# Exploring mutations in a phosphatase minibinder

The target is fructose-1-phosphate/6-phosphogluconate phosphatase.

Target sequence: MYDQYDALIFDMDGTILDTEPTHRKAWQQVLGRYGFIMDEEKMVGFNGAPTWQLAQFILEQNNATHDPHLLAAEKTAALKAMLLDDVRPLPLMDVVKAYHGRRPMAVGTGSEHSLAKALLEELGVYHLFDAVVGADDVQRHKPQPDTFLRCAELMGIAPERCVVFEDADFGVQAAKAAGMDVVDVRLL

Starting binder sequence: SMSEREKIRRRAELTLRMAPLFEQLHAVQNGEDGDLSPEERARRIAELWRQIFAVADQIAAVGGEWR

All structures and binding outcomes described here are computed predictions, and none comes from a measurement.

## 1. A12G and R67H

True or false: the mutations A12G and R67H are predicted to cost the starting binder some of its binding.

False; it gains predicted binding. In the binder's first helix, A12 makes a backbone hydrogen bond to target Q173, whereas glycine only grazes target D169 and Q173. At the binder's tail, R67 forms salt bridges with target E20 and D167. Histidine gives these up but hydrogen-bonds to E20 and keeps the backbone bond to target N47.

These contacts do not explain the gain, and neither mutation can be credited alone. Both carry forward into the reference, the best design so far.

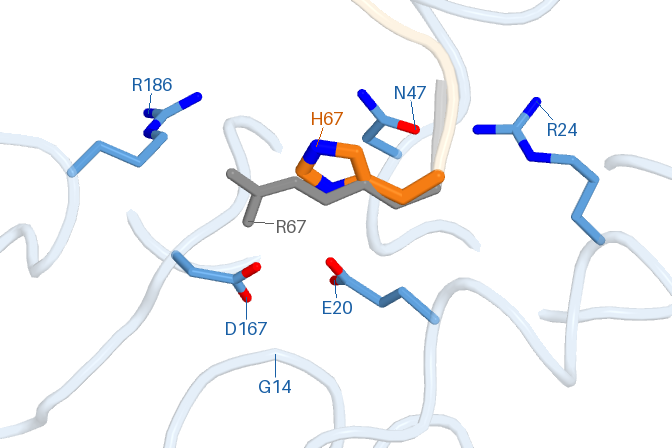
R67H near target E20, N47 and D167, with the old side chain in gray, the new one in orange and target residues in blue. These views use one predicted model apiece and draw its polar contacts as dashes; only those that persist from model to model count as bonds in the text.

## 2. G12N and L25Q

Would a variant with G12N and L25Q be predicted to engage the target better than the reference?

No, the reference is predicted to bind far better and stays in place. Binder N12 adds faint contacts with target V172 and R186, while binder position 25, also in the first helix, only brushes target Q56 as either leucine or glutamine. Such small differences leave the large loss unexplained, and either mutation could be responsible.

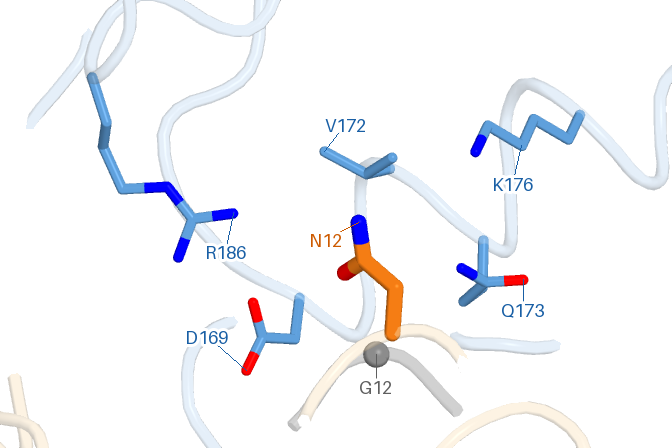
G12N beside target D169, V172, Q173 and R186.

## 3. W49N

Does W49N sacrifice modelled binding strength?

Yes, modelled strength is sacrificed, so W49 stays. From the binder's second helix, the tryptophan lies against target Q56, F57 and E60. The much smaller asparagine scarcely reaches Q56, and binder M18 and F22 trade contact with target F46 for target F170. The broad ring probably both covers this target helix and helps seat the binder.

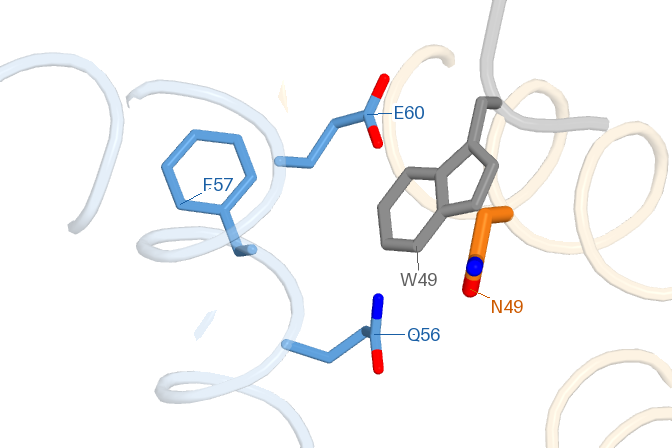
W49N beside target Q56, F57 and E60.

## 4. W66F and H67R

Which direction does the computed affinity move with W66F and H67R?

Upward, and this variant becomes the reference. In the binder's tail, F66 keeps tryptophan's contacts with target W27, M38, E40, M43 and L54, though here it loses those with R24 and V44. Restoring binder R67 brings back the salt bridges to target E20 and D167.

Phenylalanine plausibly suits the largely hydrophobic pocket, and arginine the acidic patch, but their contributions cannot be separated. The reference now carries A12G and W66F.

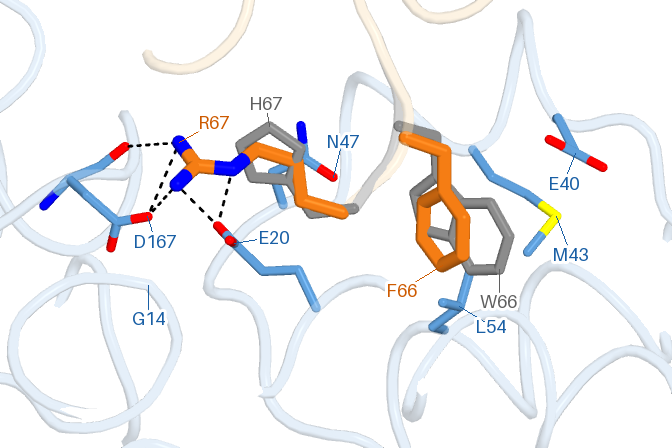
W66F and H67R among target E20, E40, M43, N47, L54 and D167.

## 5. G12Y

Where does G12Y belong in the predictions: stronger binder, weaker binder or no change?

Essentially no change, so the reference keeps G12. Glycine only skims target D169, while tyrosine rests against target D169, V172 and Q173. Binder M18 meanwhile loses contact with target G45. There is evidently room for a large ring here, but filling it brings no clear benefit. Bulk alone is therefore an unlikely explanation for variant 2.

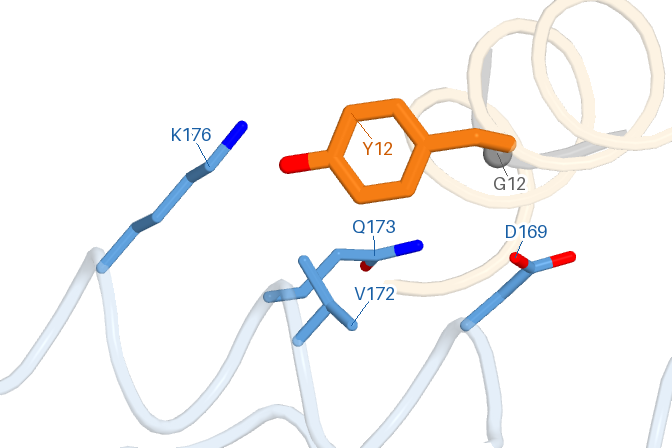
G12Y beside target D169, V172, Q173 and K176.

## 6. M18Y

True or false: M18Y would cost the binder some of its predicted hold on the target.

False; predicted binding improves, and M18Y joins the reference. In the first helix, methionine touches target G45 and F46. Tyrosine keeps both contacts and also reaches target F170. An aromatic ring spanning these two phenylalanines probably fills the space better, enough to outweigh the lost hydrogen bond between binder E23 and target Q144.

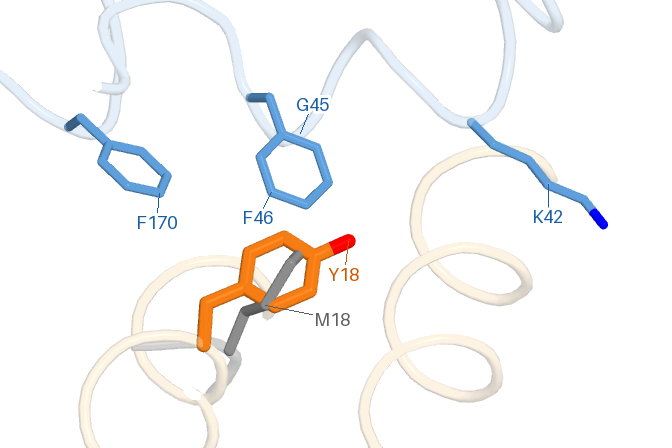
M18Y among target K42, G45, F46 and F170.

## 7. L16A and F66Y

Would the predictions prefer a variant with L16A and F66Y over the reference?

No; the two are expected to bind about equally, and the reference stands. Shortening binder L16, in the first helix, removes most of its contact with target Q173, which gains a hydrogen bond from binder T15. In the tail, Y66 hydrogen-bonds to target W27 and makes a backbone bond to target R24, but loses contact with target M38 and E40. The mutations may each be harmless, or their effects may cancel.

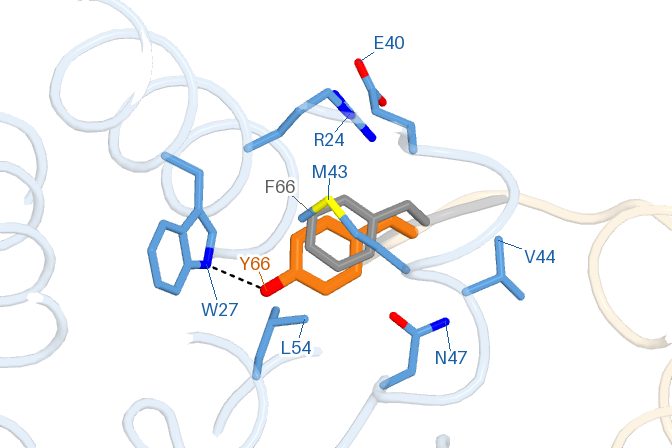
F66Y among target R24, W27, M43, V44 and L54.

## 8. I8F and F53R

Do I8F and F53R together give up predicted binding strength?

Yes, a great deal of it, and neither is kept. In the reference, first-helix I8 sits against target R186 and L187, and second-helix F53 against target F57, E60 and Q61. The variant cannot be placed reliably on the target, so its contacts are unknown. Crowding at position 8 or replacing a hydrophobic ring with a charge at 53 could each be to blame.

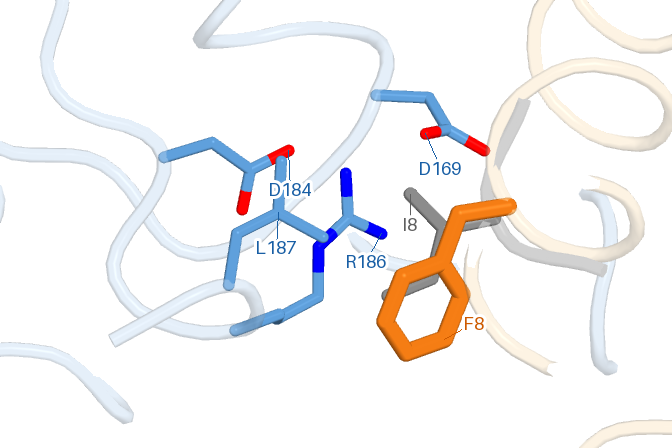
I8F near target D169, D184, R186 and L187.

## 9. H26L

Which way does the modelled affinity move with H26L?

Hardly anywhere, and H26 remains in the reference. This first-helix histidine leans on target W52 and hydrogen-bonds to target Q56, whereas leucine finds no lasting partner. Those contacts apparently add little, perhaps because water can satisfy the same polar groups about as well.

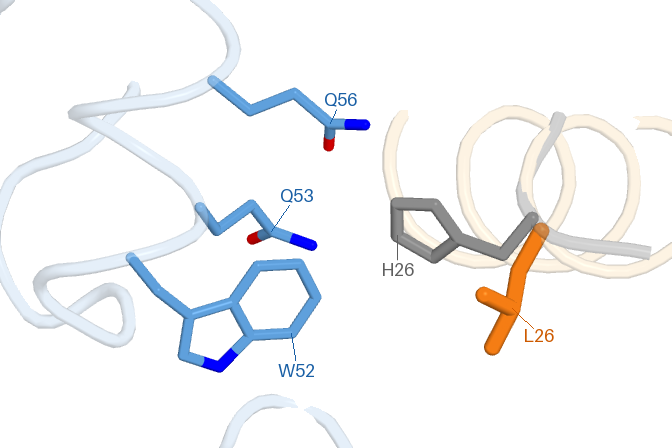
H26L beside target W52, Q53 and Q56.

## 10. Y18L

Into which predicted bin does Y18L fall: stronger binder, weaker binder or no change?

A far weaker binder, by prediction, so Y18 stays. Leucine still meets target F170 but lets go of target G45 and F46. Gains elsewhere, including a salt bridge from binder R11 to target D169, do not compensate. Methionine and leucine each cover only one side of this site, which suggests that tyrosine's advantage lies in spanning both.

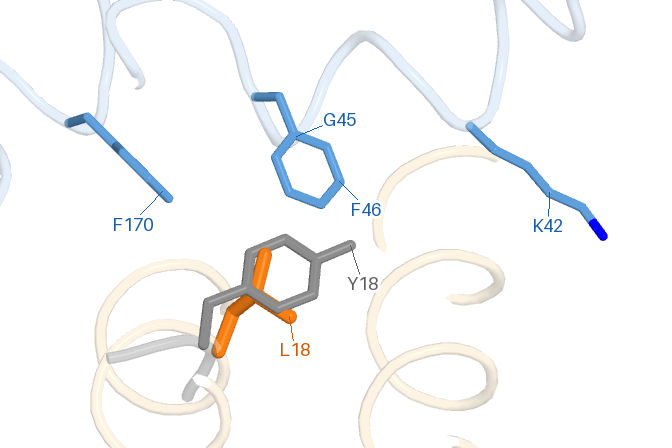
Y18L among target K42, G45, F46 and F170.

## 11. R5L and R67E

True or false: R5L with R67E is expected to cost the binder some of its binding.

True, predicted binding falls sharply, and both mutations are dropped. Position 5, early in the first helix, contacts target L187 as either arginine or leucine. In the tail, E67 keeps the backbone bond to target N47 but loses the salt bridge to target D167 and puts a negative charge beside both D167 and E20. Repulsion is a likely cause, although R5L may contribute.

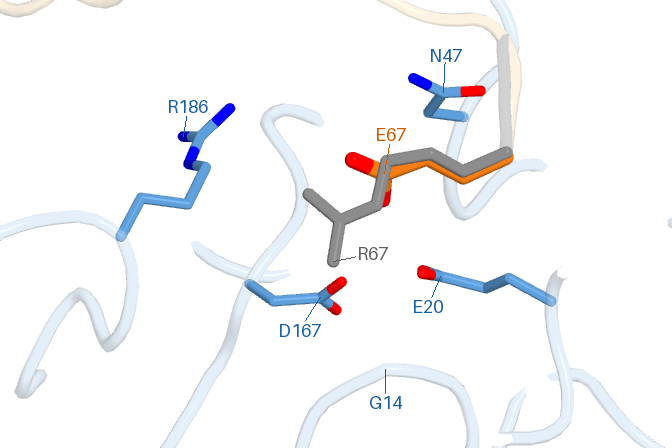
R67E near target E20, N47, D167 and R186.

## 12. R5W and G64F

Is a variant with R5W and G64F expected to engage the target better than the reference?

No, the reference binds far better in the prediction and is retained. Binder W5 still contacts target L187. In the binder's tail, G64 lightly touches target V44, whereas F64 settles against target E41. Nearby, binder I59 loses target V44, binder E65 loses its backbone bond to target N47, and binder F66 loses target W27. Glycine may permit a bend that seats the tail, but an effect of R5W cannot be excluded.

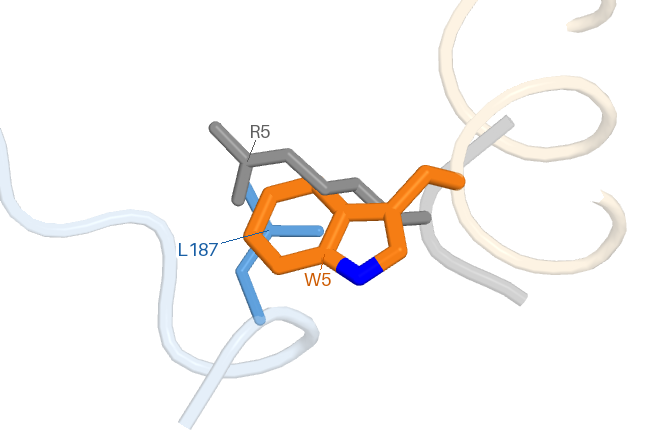
R5W beside target L187.

## 13. F22W

Does F22W sacrifice computed binding strength?

Yes, computed strength declines, and F22 is kept. This first-helix phenylalanine rests on target F46 and Q53. Tryptophan keeps both and extends to target Q56 and F57, while binder R11 gains a salt bridge to target D169. The added contacts do not account for the loss; the larger ring may simply fit less comfortably.

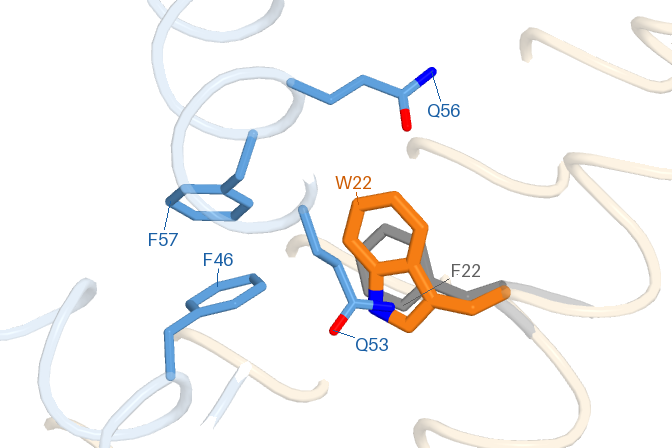
F22W among target F46, Q53, Q56 and F57.

## 14. A56V

In which direction does A56V shift the predicted affinity?

Steeply downward, so A56 remains. In the second helix, alanine tucks against target F57. Valine also meets target K42 and F46, and other contacts rearrange: binder Y18 gains a hydrogen bond to the backbone of target G45, for example, while binder T15 and A60 lose target D169 and E41, respectively. The branched side chain probably acts as a wedge where the two proteins approach closely.

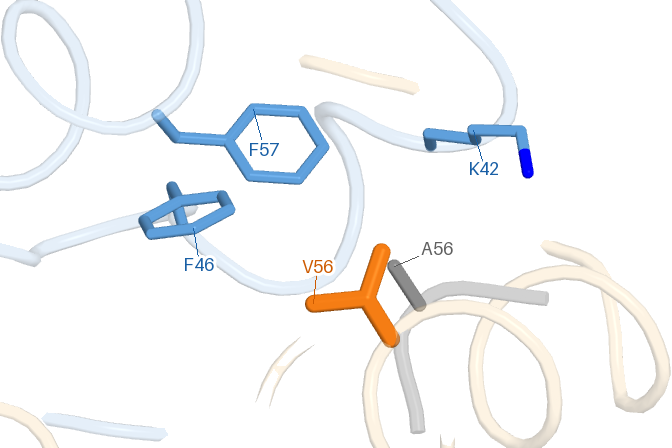
A56V beside target K42, F46 and F57.

## 15. I59Y

How do the predictions sort I59Y: stronger binder, weaker binder or no change?

A weaker predicted binder, leaving the reference unchanged. At this second-helix position, both side chains contact target V44 and G45. Elsewhere, binder A60 loses target K42, while binder R11 gains a salt bridge to target D169. The contacts give no clear cause, though isoleucine may match this surface better than a long ring with a polar tip.

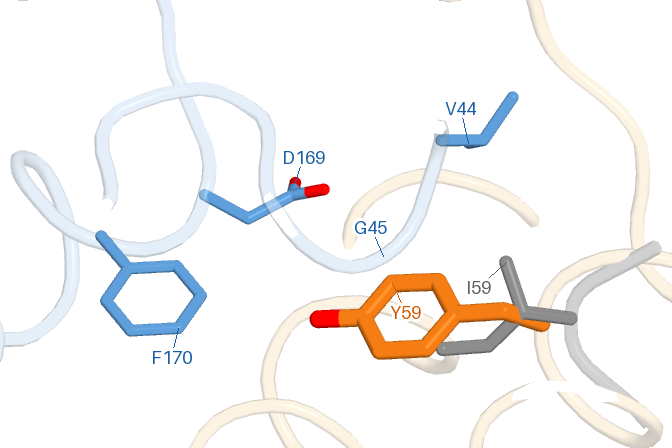
I59Y near target V44, G45, D169 and F170.

## The resulting design

The best design overall is variant 6, which carries A12G, M18Y and W66F. It is predicted to bind far better than the starting binder, and its interface is modelled with confidence.

Final binder sequence: SMSEREKIRRRGELTLRYAPLFEQLHAVQNGEDGDLSPEERARRIAELWRQIFAVADQIAAVGGEFR

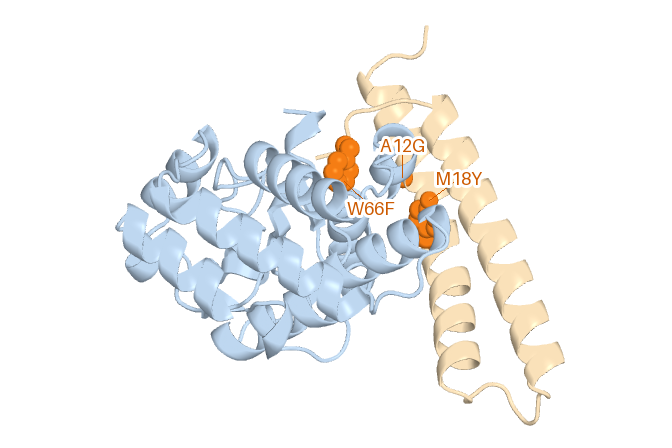
The whole final complex, with the target in pale blue, the binder in pale orange and side chains that differ from the start as orange spheres.

## What this target wants from a binder

The predictions favor well-fitted aromatic side chains around target F46, F57 and F170. Single mutations give the clearest evidence: the binder does best with tyrosine at 18 spanning target F46 and F170, phenylalanine at 22 and broad tryptophan at 49. Alongside these, the predictions favor small alanine at 56 and aliphatic isoleucine at 59.

Paired mutations give more tentative guidance. They support an aromatic residue at binder position 66, such as phenylalanine, for the pocket around target W27, M43 and L54, and arginine or histidine at 67 near the target's acidic E20. They also argue for keeping binder R5, I8, L25, F53 and G64. Binder positions 12 and 26 allow some latitude, accepting tyrosine and leucine, respectively.

The predictions disfavor leucine at binder position 18, a small polar residue at 49, extra bulk at 22, 56 or 59, and probably a negative charge at 67. On this target, additional contacts alone are a poor guide to predicted affinity; each side chain needs a size, shape and charge that suit its site.